# Nanobody mutations at the interface with an Actinomycetota toxin

The target is a toxin from Actinomycetota, possibly a single domain of it.

Target sequence: MEVLRSAFRHGILTEDIHHAVRYSLVLEQIGEDPVRYLVLGPACSGRLLELVVLDRPQGPAVIHAMGMRPKYQRLLPKGGSR

Starting nanobody, numbered sequentially and not by an antibody scheme: QLQLQESGPGLVKPSETLSLTCTVSGGSISSSFASWGWIRQPPGKGLEWIGDIEPSGSTNYNPSLENRVTISVDTSKNQFSLKLSSVTAADTAVYYCARTNVYNVSRLAGHVRGQGTLVTVSS

All structures and binding outcomes here are computed predictions, and none comes from an assay.

## CDR1 and the target's strands

Step 1 combines F33V in the binder's CDR1 with R99E in its CDR3. F33 sits among target M1, V21, L27, Y37, V39, V53 and P60, while R99 lies against target L27 and hydrogen-bonds to its backbone. The pair is evaluated for binding, and the predicted call is strongly unfavorable. The variant has no reliable placement on the target, so new contacts cannot be read. Valine probably underfills the hydrophobic pocket, and glutamate cannot donate arginine's hydrogen bond, but the two effects are not separated.

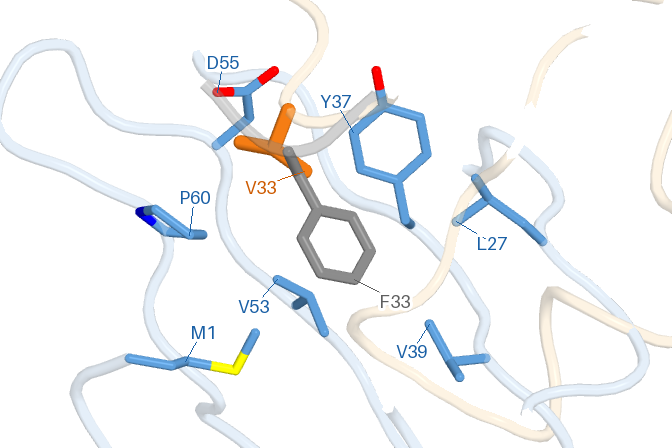
F33V laid onto the earlier pose near target L27, Y37, V39 and V53, with the old side chain gray, the new one orange and target residues blue. In every panel, a dashed line is a polar contact in that particular model; only those that persist from model to model count as bonds in the text.

Step 2, again on the starting design, is S31K, replacing a CDR1 serine that hydrogen-bonds to target Y37 and D55. For S31K, predicted binding is lower. The lysine only grazes target D55, and binder F33 gains a backbone hydrogen bond to that aspartate while losing target M1. A positive charge beside an aspartate sounds attractive, but lysine is probably too long to reproduce the hydroxyl's close bonds.

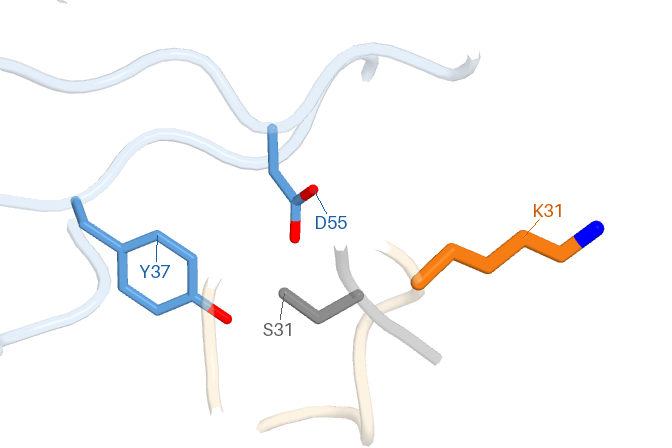
S31K beside target Y37 and D55.

## CDR3 along target residues 21 to 27

Step 3 is N104Q in CDR3, where the asparagine hydrogen-bonds to the backbone and side chain of target S24. From what the model says, N104Q likely enhances binding, and it becomes the running best. Glutamine keeps those bonds and also reaches the backbone of target R22. The extra methylene seems to let the same amide group span more of the end of the target helix.

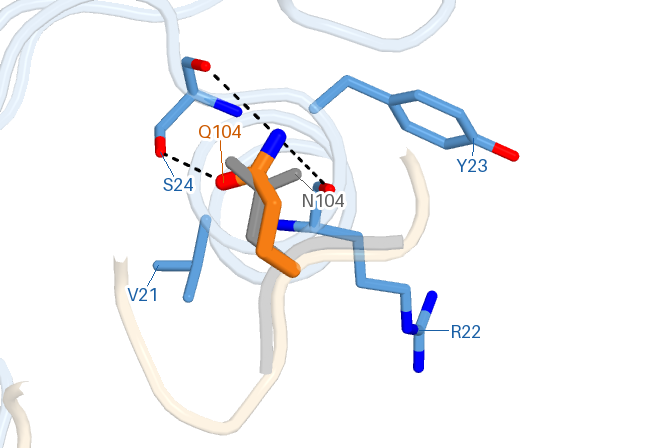
N104Q with target V21, R22, Y23 and S24.

Step 4 adds G110N at a CDR3 glycine that just brushes target L25 and P77. The computed call on binding is neutral, and the mutation is not carried forward. The asparagine finds no lasting partner on the target, which probably explains why it matters so little.

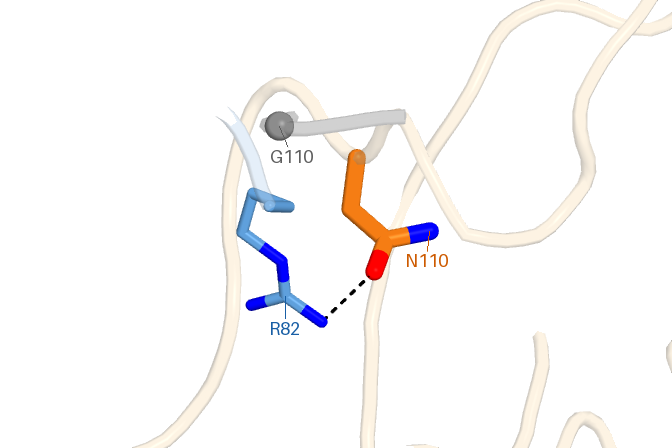
G110N with target R82, the old binder laid onto the new pose.

Step 5 puts V105P and H111P into CDR3. V105 rests against target R22 and Y23 and shares a main-chain hydrogen bond with that arginine. H111 bonds to the backbone and side chain of target S24 and leans on target L25 and V26. For this pair, modelled binding is far lower, and no dependable bound arrangement emerges. Proline has no backbone NH and restricts the chain's geometry, so either mutation could disrupt the way the loop lies along the target.

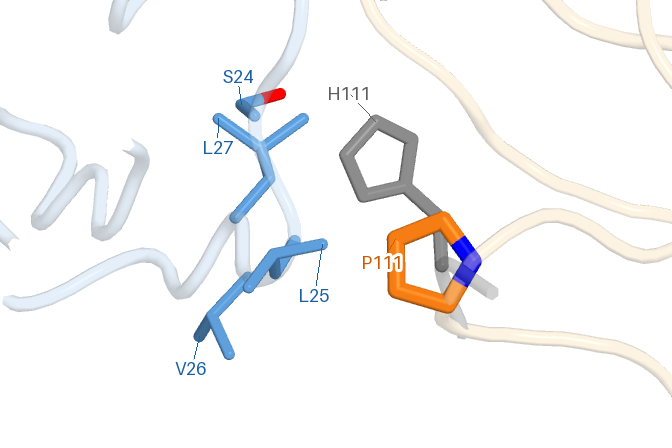
H111P with target S24, L25, V26 and L27.

Step 6 changes the same binder residues with V105E and H111Q, again starting from valine on target R22 and Y23 and histidine on target S24 through V26. The model says the pair likely diminishes binding. E105 preserves the valine's backbone bond and packing, whereas Q111 has no persistent contact with the target. That points to the missing histidine ring as the cost, though neither mutation is tested alone.

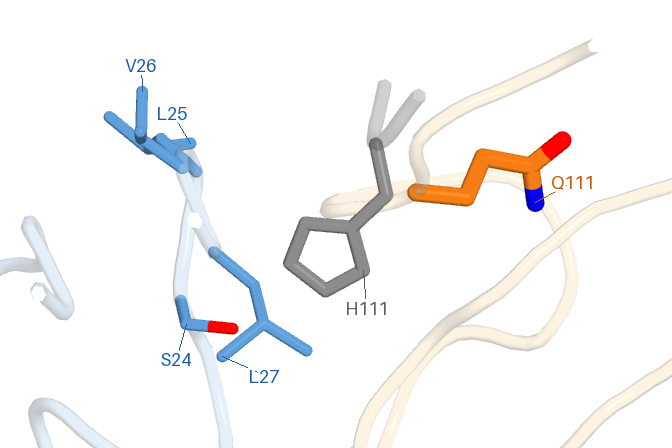
H111Q alongside target S24, L25, V26 and L27.

## The hydrophobic patch around target V21 and P60

Step 7 pairs F33S with Q104W. In the running best, binder F33 contacts target V21, L27, Y37, V39, V53 and P60, and binder Q104 bonds to target R22 and S24. The predicted effect on binding is strongly unfavorable, and the variant cannot be placed with confidence. Serine would leave the nonpolar pocket largely empty, and tryptophan may be too bulky for the glutamine's site. Either could be enough.

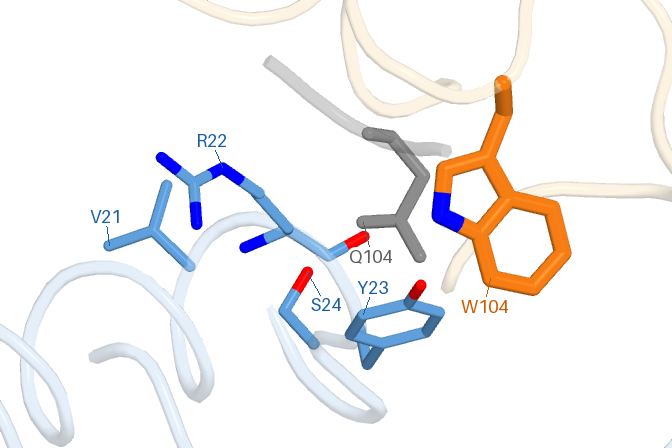
Q104W laid onto the earlier pose, with target V21, R22, Y23 and S24.

Step 8 combines F33I, at that same pocket, with N101S in CDR3. N101 hydrogen-bonds to target S24 and the backbone of target V21. For these mutations, expected binding is much lower. I33 reaches only target M1 and Y37, and S101 merely skims target L27. Binder S32 also loses target R56 and G59, and binder Q104 loses its bond to target R22. The smaller side chains seem to unsettle both loops, even though position 33 stays hydrophobic.

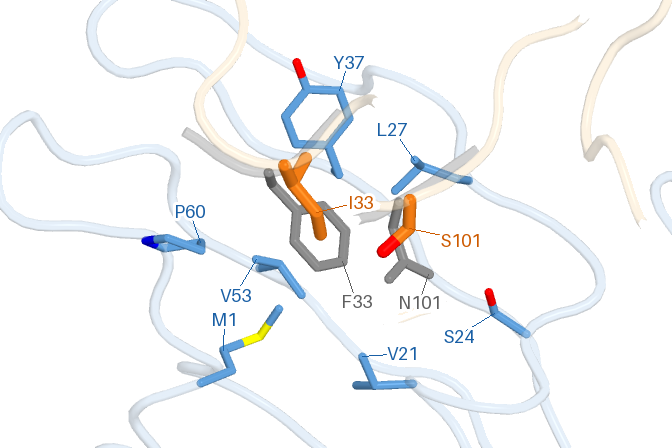
F33I and N101S with target M1, V21, S24, L27 and Y37.

Step 9 is Y103L, at a CDR3 tyrosine that covers target M1, V21 and P60. According to the model, Y103L likely weakens binding. Leucine still meets target M1 and V21 but no longer touches P60. A flat ring stacks well against proline, and the shorter, branched side chain probably cannot cover the same surface.

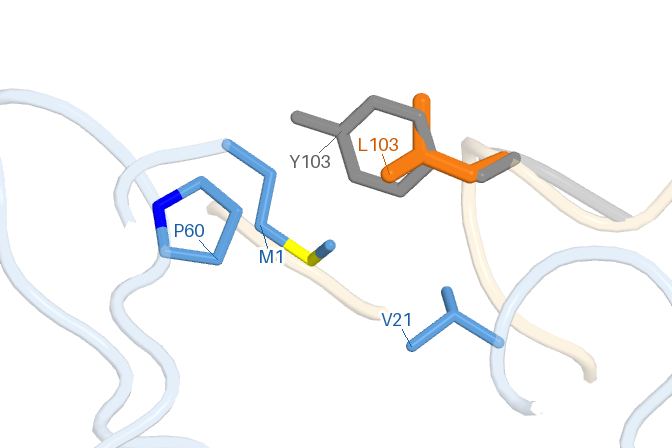
Y103L with target M1, V21 and P60.

Step 10 makes S30T in CDR1 together with Y103F. S30 has only a glancing contact with target D55, and Y103 again starts on target M1, V21 and P60. The predicted call is neutral, so the running best still carries N104Q alone. T30 remains marginal, and F103 keeps all of the tyrosine's packing partners. This suggests that the ring matters at position 103 and the hydroxyl is dispensable.

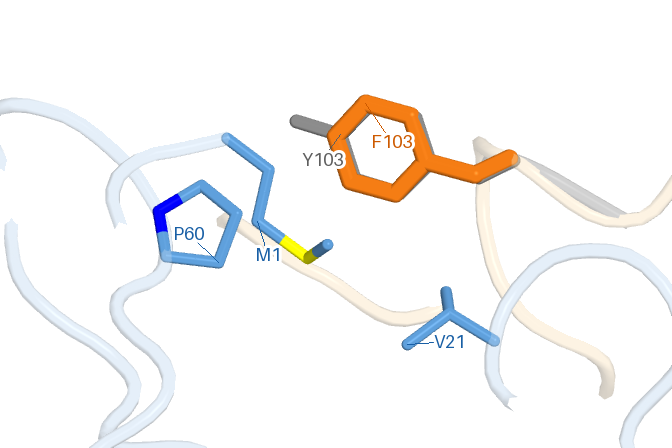
Y103F beside target M1, V21 and P60.

Step 11 replaces that tyrosine on the same patch with methionine. For Y103M, computed binding is lower. Like leucine, methionine holds on to target M1 and V21 and loses P60. Taken together, the variants at this position suggest that a nonpolar chain is not enough, and that an aromatic face is what reaches the proline.

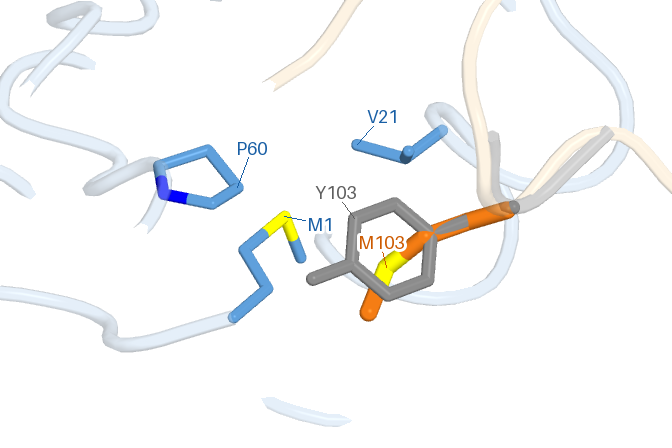
Y103M near target M1, V21 and P60.

## The rim, from target S24 to the D55 region

Step 12 combines S35Y in CDR1 with Q104R. S35 has no stable target contact, while Q104 bonds to the backbones of target R22 and S24 and to that serine's side chain. The model indicates that the pair likely diminishes binding a great deal. Y35 finds no steady partner either, and R104 keeps only the bond to the target S24 backbone, although binder Y103 gains one to the backbone of target M1. The lost bonds, a positive charge near target R22, or tyrosine crowding within the binder could each contribute.

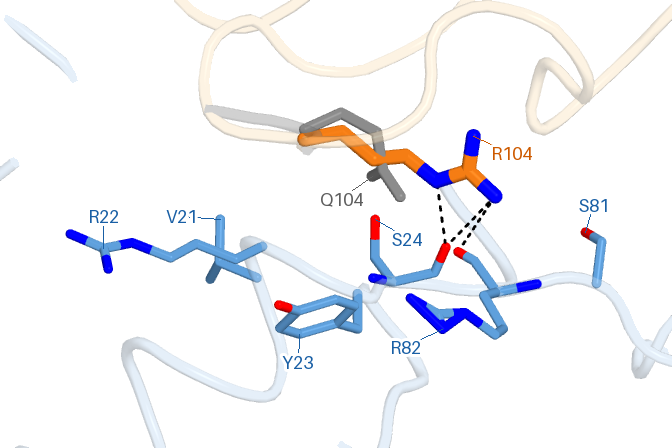
Q104R with target V21 through S24, S81 and R82.

Step 13 is S32T in CDR1 with S106N in CDR3. S32 hydrogen-bonds to target D55 through both backbone and side chain, bonds to the backbone of target R56, and touches target G59. S106 hardly reaches target R22. The call on predicted binding is favorable, and both mutations join the running best.

T32 keeps the serine's contacts and adds packing against target P57, plausibly through its methyl group. N106 stays peripheral, and binder Q104 loses its bond to target R22. With these mixed changes, neither mutation can be given the credit.

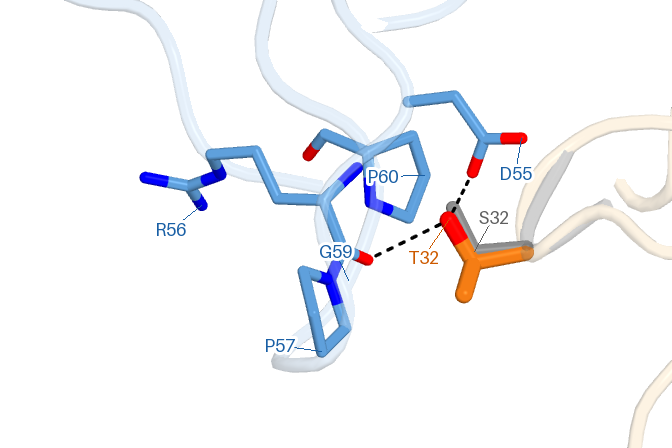
S32T with target D55, R56, P57, G59 and P60.

Step 14 is A34W, at a CDR1 alanine that makes only faint contact with target Y37. For A34W, predicted binding is far lower. The tryptophan lies against target L27 and Y37 and hydrogen-bonds to the latter. However, binder S31 loses its bond to that tyrosine, and binder F33 loses target V21 and V39. The indole probably wins its contacts at the rim by lifting its neighbor partly out of the pocket.

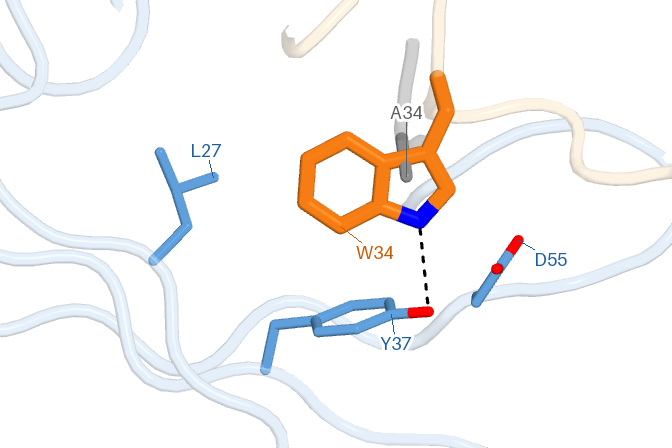
A34W with target L27, Y37 and D55.

Step 15 combines A34L with Q104H. A34 again starts by grazing target Y37, while Q104 now rests on target Y23 and bonds to target S24. From what the model says, the pair likely enhances binding, and it is carried into the running best.

L34 meets target L27 and Y37 while binder F33 stays fully seated. H104 bonds to the backbones of target R22 and S24 and nestles against the stretch from R22 to S24. Both side chains seem to add surface without crowding, though their shares are unknown. Binder S31 loses its bond to target Y37 here too, so that loss is unlikely to explain the A34W result by itself.

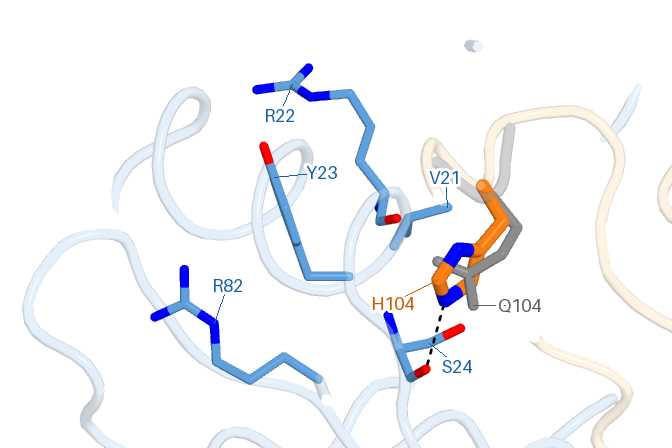
Q104H with target V21 through S24 and R82.

## The CDR1 pocket and the adjoining target loop

Step 16 is F33L alone, with the phenylalanine starting among target M1, V21, L27, Y37, V39, V53 and P60. The computed verdict on binding is strongly unfavorable. Leucine retains target L27, Y37, V53 and P60 but gives up M1, V21 and V39. This isolates position 33, and it suggests that the pocket needs the reach and flat shape of the phenyl ring, consistent with the valine, serine and isoleucine variants.

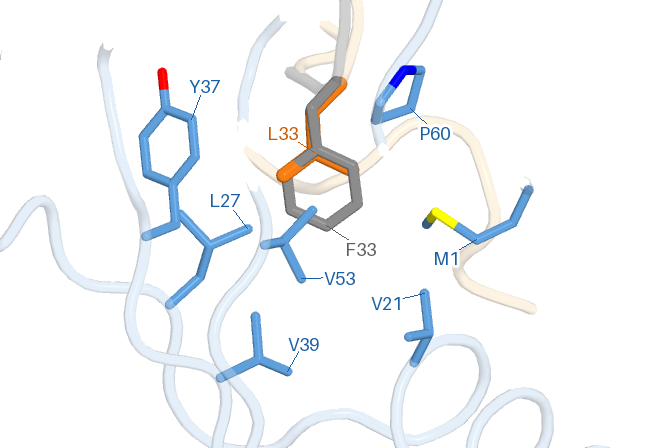
F33L among target M1, V21, L27, Y37, V39, V53 and P60.

Step 17 joins T32R to F33L. T32 bonds to target D55 and R56 and touches target P57 and G59, next to the pocket that F33 fills. For this pair, modelled binding is far lower. L33 shows the same reduced packing as before. R32 keeps the backbone bond to target D55 and both bonds to and lies along target R56 and P57, but it loses the hydroxyl's bond to the aspartate. Binder S31 regains target Y37, and binder N101 picks up target L27. These extra contacts apparently cannot make up for an underfilled pocket, and the arginine's own effect is unresolved.

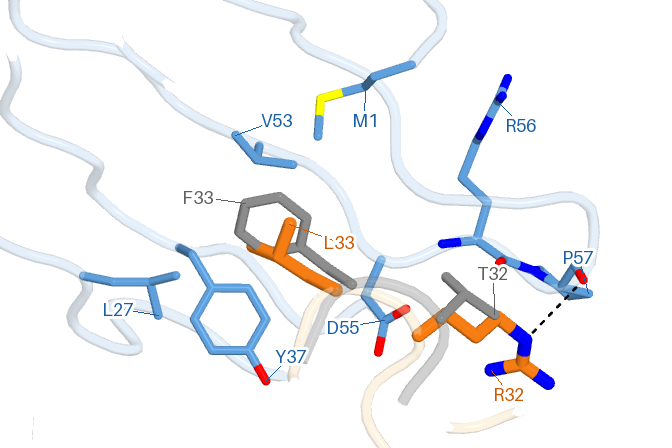
T32R and F33L with target L27, Y37, V53, D55, R56 and P57.

Step 18 is T32S, returning serine to the site where threonine contacts target D55, R56, P57 and G59. The model says T32S likely has no real effect on binding, and the running best keeps threonine. Serine preserves the hydrogen bonds but loses target P57, while binder S31 recovers its bond to target Y37. These changes may offset each other, or the methyl may matter little, which is further reason not to credit step 13 to threonine alone.

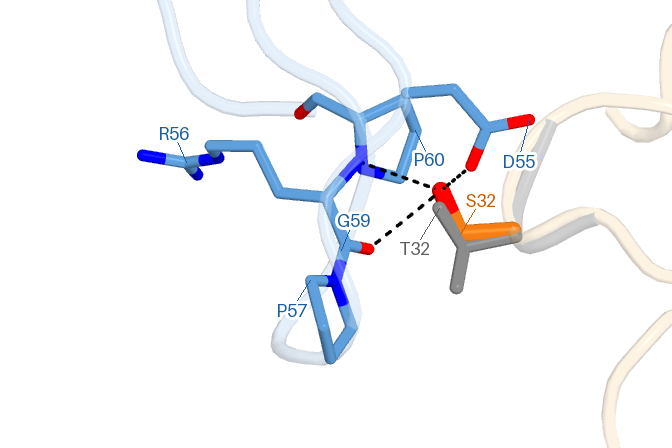
T32S with target D55, R56, P57, G59 and P60.

## The interface as a whole

The best design overall comes from step 15. It carries S32T, A34L, N104H and S106N relative to the start, is predicted to bind far better, and has a confidently modelled interface.

Its sequence: QLQLQESGPGLVKPSETLSLTCTVSGGSISSTFLSWGWIRQPPGKGLEWIGDIEPSGSTNYNPSLENRVTISVDTSKNQFSLKLSSVTAADTAVYYCARTNVYHVNRLAGHVRGQGTLVTVSS

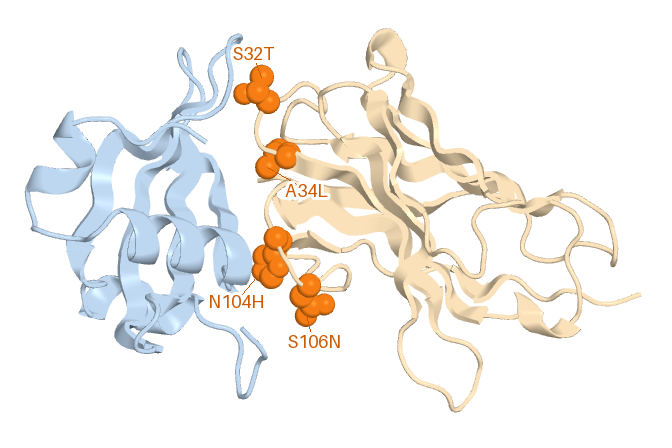
The whole final complex, with the target pale blue, the binder pale orange and side chains that differ from the start as orange spheres.

The predictions favor a binder anchored by phenylalanine at 33, with a second aromatic, tyrosine or phenylalanine, at 103 over target M1, V21 and P60. Beside the anchor, they favor small hydroxyl side chains facing target D55, with serine at 31 and serine or threonine at 32. Leucine at 34 fits against target L27 and Y37.

Along CDR3, the favored designs hydrogen-bond to the target's backbone between V21 and L27. Glutamine or histidine suits position 104, the latter seen only alongside L34. Binder R99, N101, V105 and H111 are worth keeping, although each is changed only as part of a pair.

The predictions argue against smaller or nonaromatic residues at 33 and 103, lysine at 31, tryptophan at 34, and prolines at 105 and 111 together. Added contacts at the rim appear to help only while F33 stays seated in its pocket.